The starting design is a 63-residue minibinder, two helices joined by a loop, set against lipopolysaccharide heptosyltransferase 1 from a Gammaproteobacteria bacterium. Every structure and binding effect here is computed rather than measured.

Target sequence: MRVLIIKLTSMGDLMHALPALTDAAKQIPNIEFDWVVDENFSEVPLWHPKVKSVITTNHRSWKKNIFSTSLINELKSIKSTLNNTNYDAVIDMQNNLKSAAVSFLVKDSVHGLDKDSAREYPSHLAYKFKYKISKENHAISRQRQLLALSLNYEFDAKHIDYGIHNENFETPNLDYQINIFS

Starting binder sequence: MSRSRVRRIYRRKRQIKKQLYDLTPDSGSDHPDIDYEIQDQLFRRVERFFDRQLERVLRRARR

This is the structural model for those sequences.
């Protein structure tokens, strides 16, 4: 089973989405994820062993000018990349206007939050499958619920597992220093 | 300018580390339990990510 996650920014929000992937992998052991993410945060999805690849966006093109040639070419490239793979499901786990713009480029039906649950009106217009998940729920729980509803499984809310591999930190990076302003 | 960006990096790092600490199984939390080995790995990765961001900011400030 191959699933596309759309979640672009930021470090904390991306990291706290990882438990949802572990929940899915427990119920669907052969599941693989691709992930659309801002290039500055592209390492974070790859922390999860079920993330096969990342598709990066250039956040600078999105801030400059919506009519620029560079933005148009980036959107065409992203659209081609997203639609080169037949996904079993596509979930927008960010549910804002930027992620909705990416969701509109996907040929497959996208799962997302309904108008009452999403942070930015009218991002819900990008989703064929819409879910009501209370804004009062913890952000980690909301993401776990969205993915579970989208893929039709239940998860153990009492245990959280980011699913990350142990990375070897045997030797401190002695070349790495944080200098105060010079 | 550069002080403002550095302060923002430390604030964001502190917020994420607090979120990870709040996942610790104790009497002060209703949140799900996290494996301590996974928590340590997350802290180390968070530190590395923000250290790279800080280095980037400090390099630009030397310009």
């Amino acid at each position: 089973m191959r699933v596309l996650i759309i979640k672009l920014t930021s470090m904390g929000d991306l990291m706290h989405a990882l438990p949802a992937l572990t929940d899915a992998a427990k119920q669907i052991p052969n599941i693989e994820f691709d992930w659309v993410v801002d290039e500055n945060f592209s390492e974070v999805p790859l922390w999860h062993p079920k993330v096969k690849s990342v598709i990066t966006t250039n956040h600078r093109s999105w801030k400059k000018n919506i009519f620029s040639t560079s933005l148009i070419n980036e959107l065409k490239s992203i659209k081609s990349t997203l639609n080169n793979t037949n996904y079993d499901a596509v979930i927008d786990m960010q549910n804002n206007l930027k992620s909705a713009a990416v969701s509109f480029l996907v040929k497959d039906s996208v799962h997302g939050l309904d108008k009452d649950s999403a942070r930015e009106y009218p991002s819900h217009l990008a989703y064929k499958f819409k879910y009501k998940i209370s804004k009062e729920n913890h952000a980690i729980s909301r993401q776990r619920q969205l993915l579970a509803l989208s893929l039709n499984y239940e998860f153990d809310a009492k245990h959280i597992d980011y699913g990350i591999h142990n990375e070897n930190f045997e030797t401190p990076n002695l070349d790495y220093q944080i200098n105060i302003f010079s | 300018m550069s002080r403002s960006r550095v302060r923002r990096i430390y604030r964001r790092k502190r917020q994420i580390k607090k979120q990870l600490y709040d996942l610790t199984p104790d009497s002060g939390s209703d949140h799900p339990d996290i494996d301590y080995e996974i928590q340590d790995q997350l802290f180390r990765r968070v530190e590395r990510f923000f250290d790279r961001q800080l280095e980037r900011v400090l390099r630009r400030a030397r310009r």

Both binder helices lay hydrophobic side chains against the target's M11 and M15. The connecting loop runs beside target K158 to I160, and the second helix also forms salt bridges with target E43 and E167. Each trial makes its replacements in the binder, working from the best design so far.

## Trial 1: R45L

Q: In the second helix, R45 rests on target W47 and I164, hydrogen-bonds to the H165 backbone and forms a salt bridge with E167. Does R45L hurt or help binding?

A: It is predicted to hurt badly. The binder finds no reliable placement, probably because leucine can supply neither the charge nor the hydrogen bond. R45 stays.

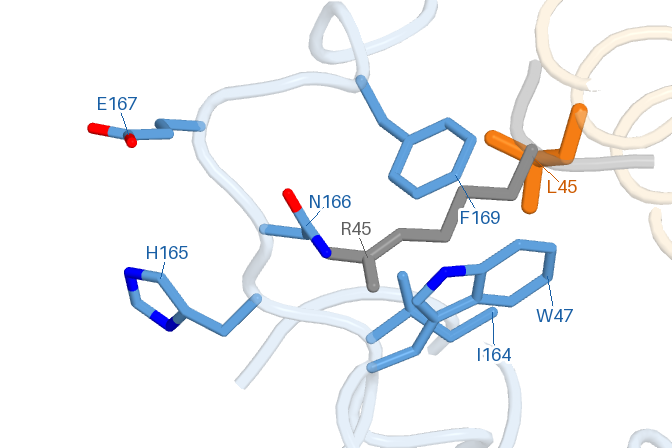
R45L beside target W47, I164, H165 and E167, with the old side chain gray, the new one orange and target residues blue. These views use one predicted model apiece and draw its polar contacts as dashes; only those that persist from model to model count as bonds in the text.

## Trial 2: G28L, R45L and F50Y

Q: Loop residue G28 has no lasting target contact, R45 pairs with target E167, and F50 in the second helix touches target M11. What is the likely effect of G28L, R45L and F50Y together?

A: Likely a large loss in binding, again without a dependable pose. R45L alone could account for that, so we cannot judge the other two. None is kept.

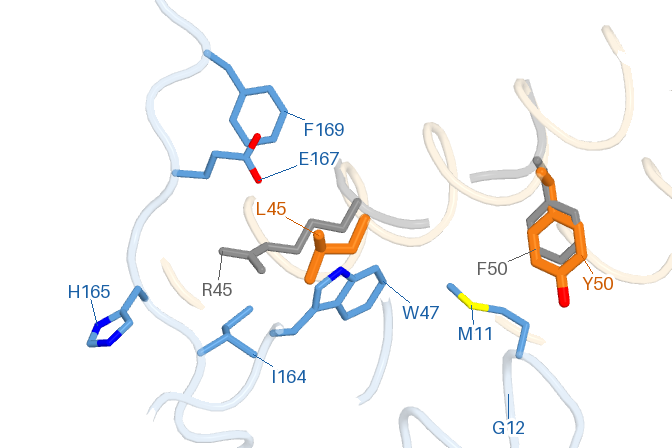
R45L and F50Y laid onto the earlier design's pose, near target M11, W47 and E167.

## Trial 3: R48H

Q: R48, a turn beyond R45, also pairs with target E167 and leans on F169. With R48H, is binding increased, decreased or unchanged?

A: Decreased, by prediction. The binder shifts, histidine meets target P172, and binder D33 loses its backbone hydrogen bonds to target K158 and I160. Shorter and mostly neutral, histidine is probably a poor partner for the glutamate. We keep R48.

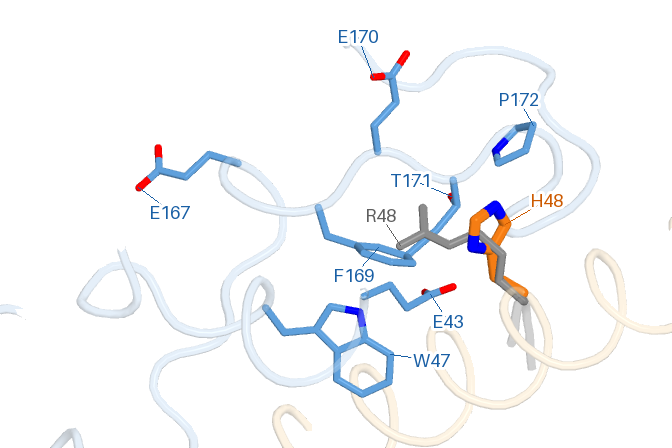
R48H with target E167, F169 and P172.

## Trial 4: F50L

Q: The ring of F50 lies against target M11. Does the F50L variant gain or lose affinity?

A: It loses predicted affinity, and its placement becomes uncertain. Leucine is also hydrophobic, which suggests that the ring's size or shape matters beside the methionine. F50 remains.

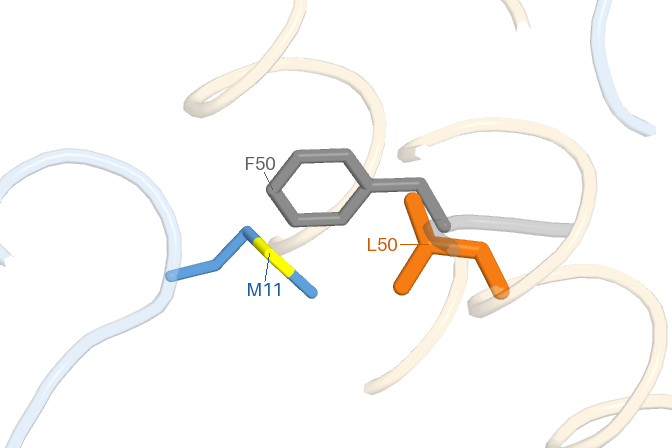
F50L next to target M11.

## Trial 5: R3Y

Q: R3, early in the first helix, makes no consistent contact with the target. How does R3Y alter recognition?

A: Predicted recognition is essentially unchanged. Tyrosine finds no regular partner either, which may be why. Elsewhere, binder E37 gains a hydrogen bond to target N166, while binder R60 approaches the target's like-charged R60. The starting design stands.

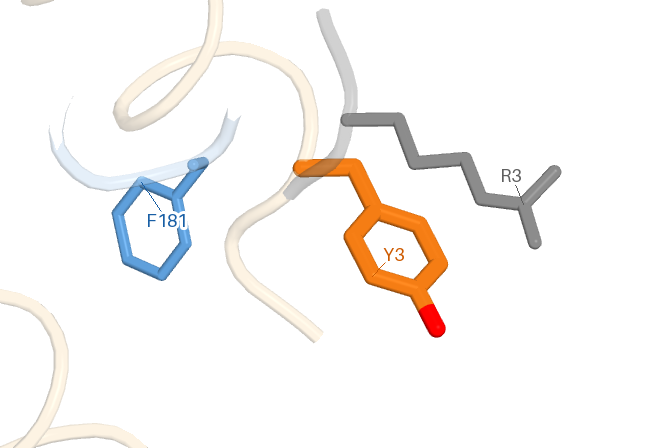
R3Y shown with target F181.

## Trial 6: I38T

Q: I38, in the second helix, sits against target Y162 and I164. Does I38T hurt or help?

A: It helps predicted binding, and T38 is carried forward. Threonine only grazes those residues. Binder E37 now hydrogen-bonds to target N166 and binder R45 presses against target E167, though some packing is lost elsewhere. A smaller side chain may let the helix settle toward this target loop.

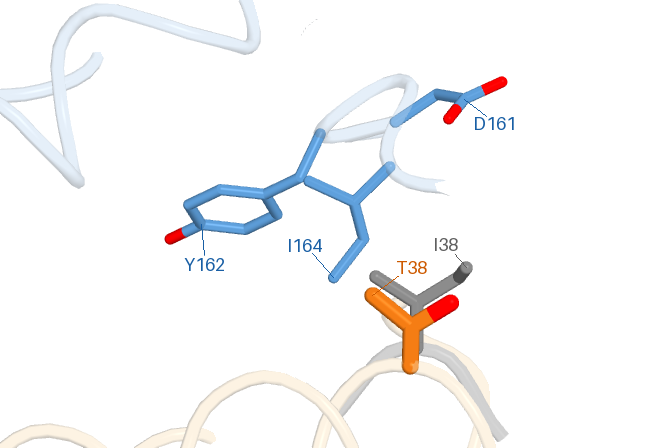
I38T beside target D161, Y162 and I164.

## Trial 7: R48Q

Q: R48 still holds target E167 and F169. What is the likely effect of R48Q?

A: Likely a loss in binding. Glutamine has no stable target contact, the pose moves, and binder R45 also loses its salt bridge to target E167. Together with the histidine result, this suggests a need for a long, positive side chain. R48 is retained.

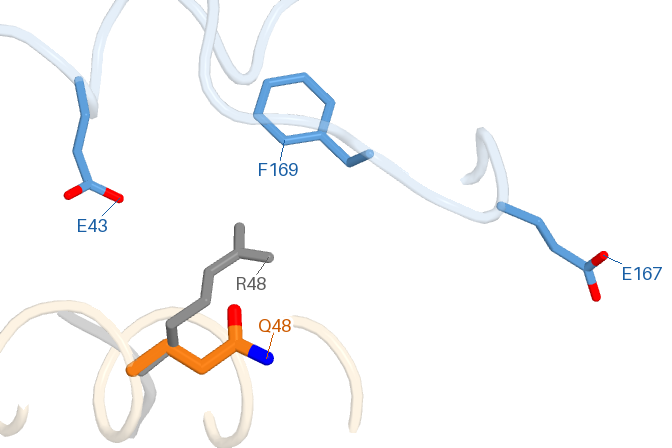
R48Q with target E43, E167 and F169.

## Trial 8: F43I

Q: F43, in the second helix, has no persistent target contact. Does F43I leave binding increased, decreased or unchanged?

A: Increased, as computed, so I43 joins the best design so far. Isoleucine makes no steady contact either, and binder E37 stops packing against target N166. The contacts do not explain this gain.

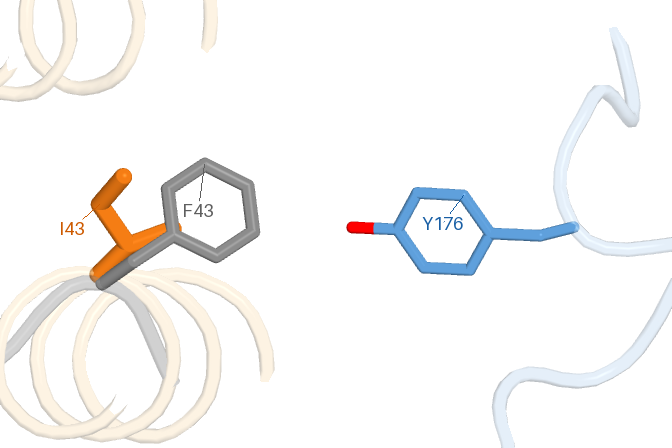
F43I shown with target Y176.

## Trial 9: R45D

Q: R45 engages target W47, I164, H165 and E167. Does the R45D variant gain or lose affinity?

A: It loses a great deal of predicted affinity and is dropped. Aspartate merely brushes target I164, and the shifted binder loses hydrogen bonds to target N166 and E167. A short, negative side chain probably both sacrifices packing and repels the glutamate.

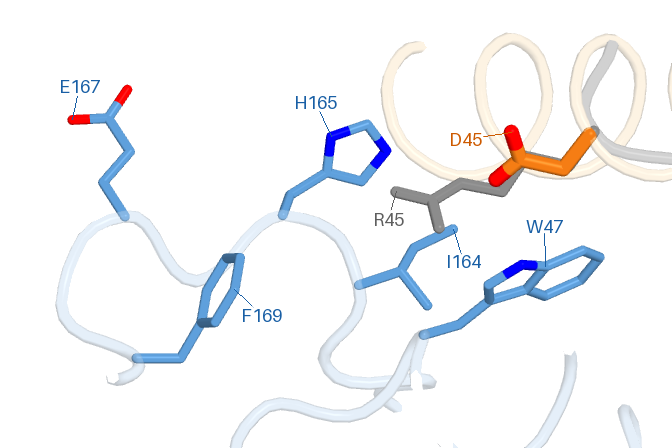
R45D among target W47, I164, H165 and E167.

## Trial 10: L20E

Q: L20, in the first helix, rests on target M15. How does L20E alter recognition?

A: Predicted recognition worsens sharply. Glutamate finds no lasting partner, and the binder moves, with its I16 and F50 leaving target M11. The likely cause is the cost of burying a charge in a hydrophobic patch. L20 stays.

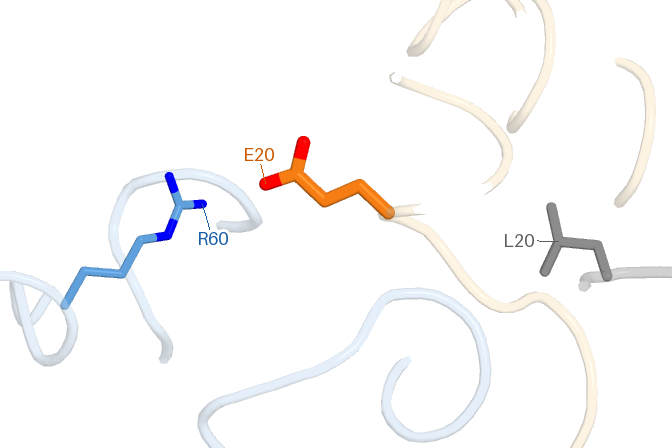
L20E with target R60, the old binder laid onto the new pose.

## Trial 11: V6T

Q: V6, in the first helix, has no regular contact with the target. Does V6T hurt or help?

A: Neither, by prediction. Threonine is similar in size and likewise stays unengaged, so the interface presumably notices little. We keep V6.

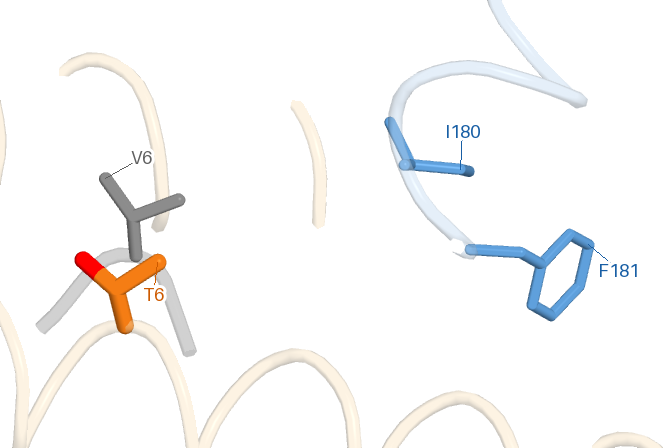
V6T shown with target I180 and F181.

## Trial 12: I16V

Q: I16, in the first helix, touches target M11 and G12. What is the likely effect of I16V?

A: Likely a gain in binding, and V16 is adopted. Valine retains only the contact with target G12. Glycine leaves the backbone exposed, and a smaller side chain may fit against it more comfortably, although no new contact confirms this.

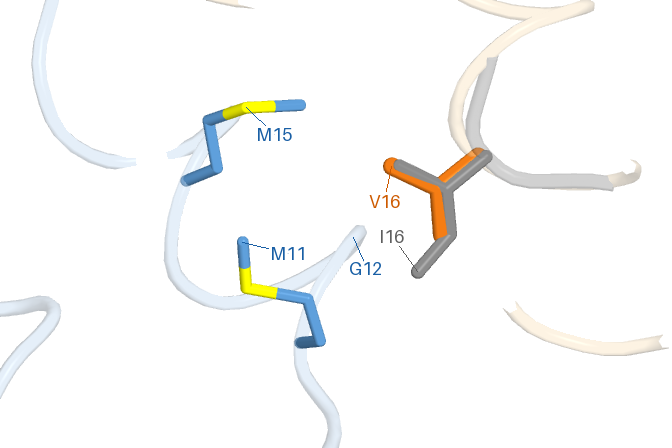
I16V beside target M11, G12 and M15.

## Trial 13: R45L

Q: With V16, T38 and I43 in place, R45 still contacts target W47, I164, H165 and E167. Is binding increased, decreased or unchanged by R45L now?

A: Predicted binding is decreased, though less severely than in trial 1. Leucine nestles against target W47, I164 and F169, but arginine's polar bonds disappear, as do hydrogen bonds from binder E37 and Q41. Packing alone seems insufficient, and R45 remains.

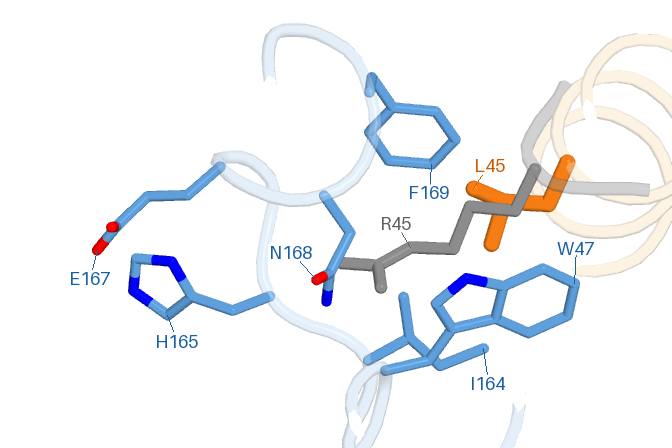
R45L among target W47, I164, E167 and F169.

## Trial 14: L23Q, H31V and R45L

Q: In the loop, L23 touches target I140 and H31 currently has no steady partner, while R45 pairs with target E167. Does a variant with L23Q, H31V and R45L gain or lose affinity?

A: It loses predicted affinity heavily and is set aside. L45 packs as before, neither Q23 nor V31 engages the target, and the pose shifts. The loss exceeds that of R45L alone, perhaps because glutamine gives up a hydrophobic contact, but the loop replacements are not tested separately.

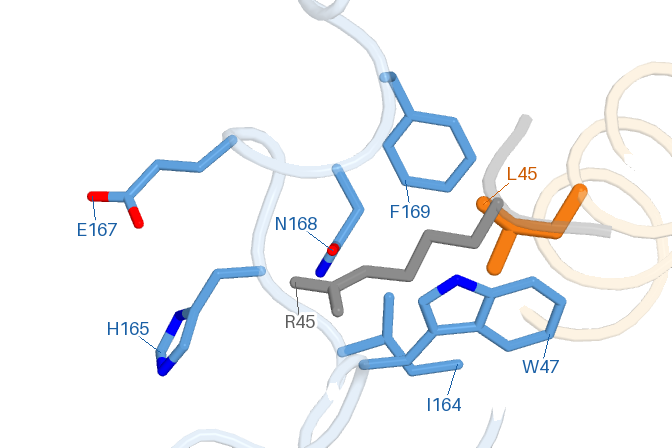
R45L in the combined variant, with target W47, I164, E167 and F169.

## Trial 15: H31V, D33P and F49W

Q: H31 remains unengaged, its loop neighbour D33 skims target I160, and F49 in the second helix lies on target M11, F41, E43 and V44. How do H31V, D33P and F49W alter recognition?

A: Predicted recognition improves, and all three go forward. V31 meets target H138 and I140, and P33 still only skims I160. W49 keeps most of the ring contacts and hydrogen-bonds to the backbone of target N40, while binder D30 bonds to that of target H138. Proline may steady the loop, and tryptophan offers an NH that phenylalanine lacks, but no single replacement can take the credit.

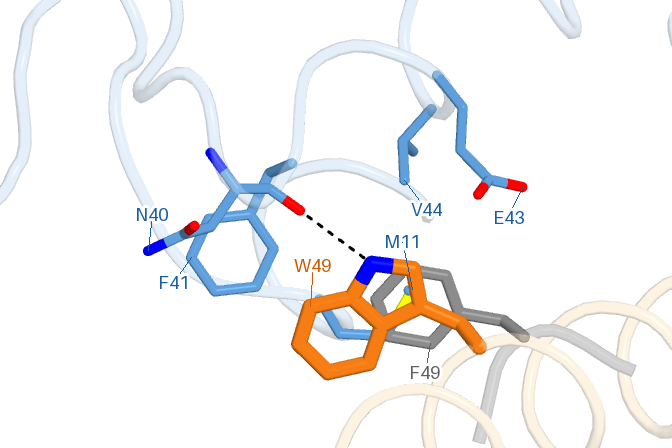
F49W with target M11, N40, F41, E43 and V44.

## Trial 16: V46L

Q: V46, in the second helix, sits against target M11 and M15. Does V46L hurt or help?

A: It hurts predicted binding. Leucine touches both methionines, but binder F50 loses contact with target M11, possibly crowded out by the extra bulk. V46 stays.

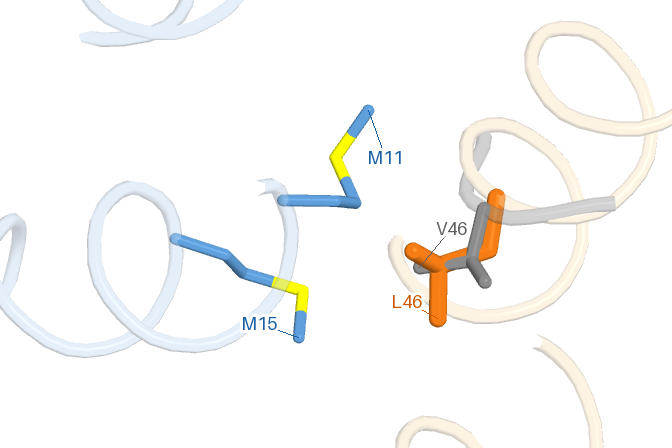
V46L beside target M11 and M15.

## Trial 17: Q19E

Q: Q19, in the first helix, hydrogen-bonds to target H16. What is the likely effect of Q19E?

A: Likely no real change. Glutamate keeps the hydrogen bond and also leans on the histidine, presumably because it offers an oxygen at much the same reach. Q19 is retained.

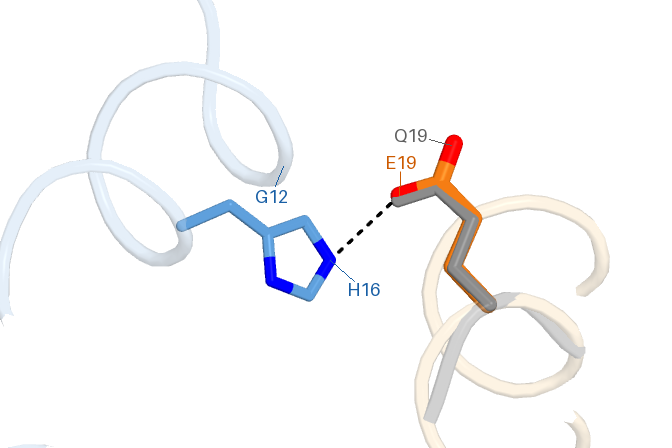
Q19E with target G12 and H16.

## The resulting design

The best design overall carries I16V, H31V, D33P, I38T, F43I and F49W. It is predicted to bind far better than the start, with a confidently modelled interface.

Final binder sequence: MSRSRVRRIYRRKRQVKKQLYDLTPDSGSDVPPIDYETQDQLIRRVERWFDRQLERVLRRARR

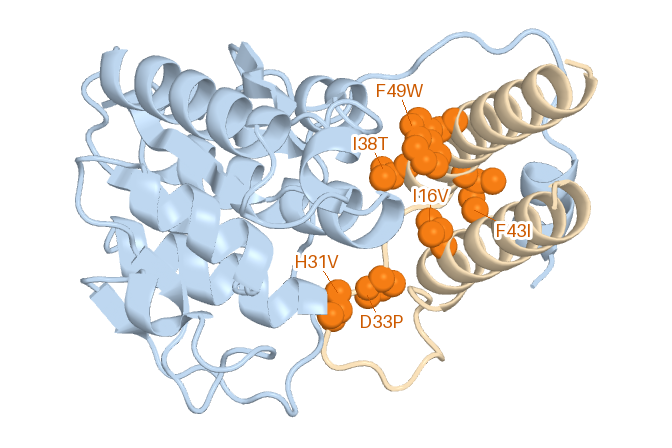
The final complex, with the target pale blue, the binder pale orange and side chains that differ from the start as orange spheres.

What, then, does this target want? Around its M11, G12 and M15, the predictions favor hydrophobic binder residues of the appropriate size: valines at 16 and 46, leucine at 20 and phenylalanine at 50. Near target E167, they favor arginines at binder positions 45 and 48, which combine positive charge with packing. Target H16 accepts either glutamine or glutamate at binder position 19.

The predictions also favor threonine at 38, isoleucine at 43 for reasons the contacts leave open, and V31, P33 and W49 as a set. They argue against a negative charge at 20 or 45, extra bulk at 46, trading the ring at 50 for leucine, and giving up either arginine that pairs with the target's E167.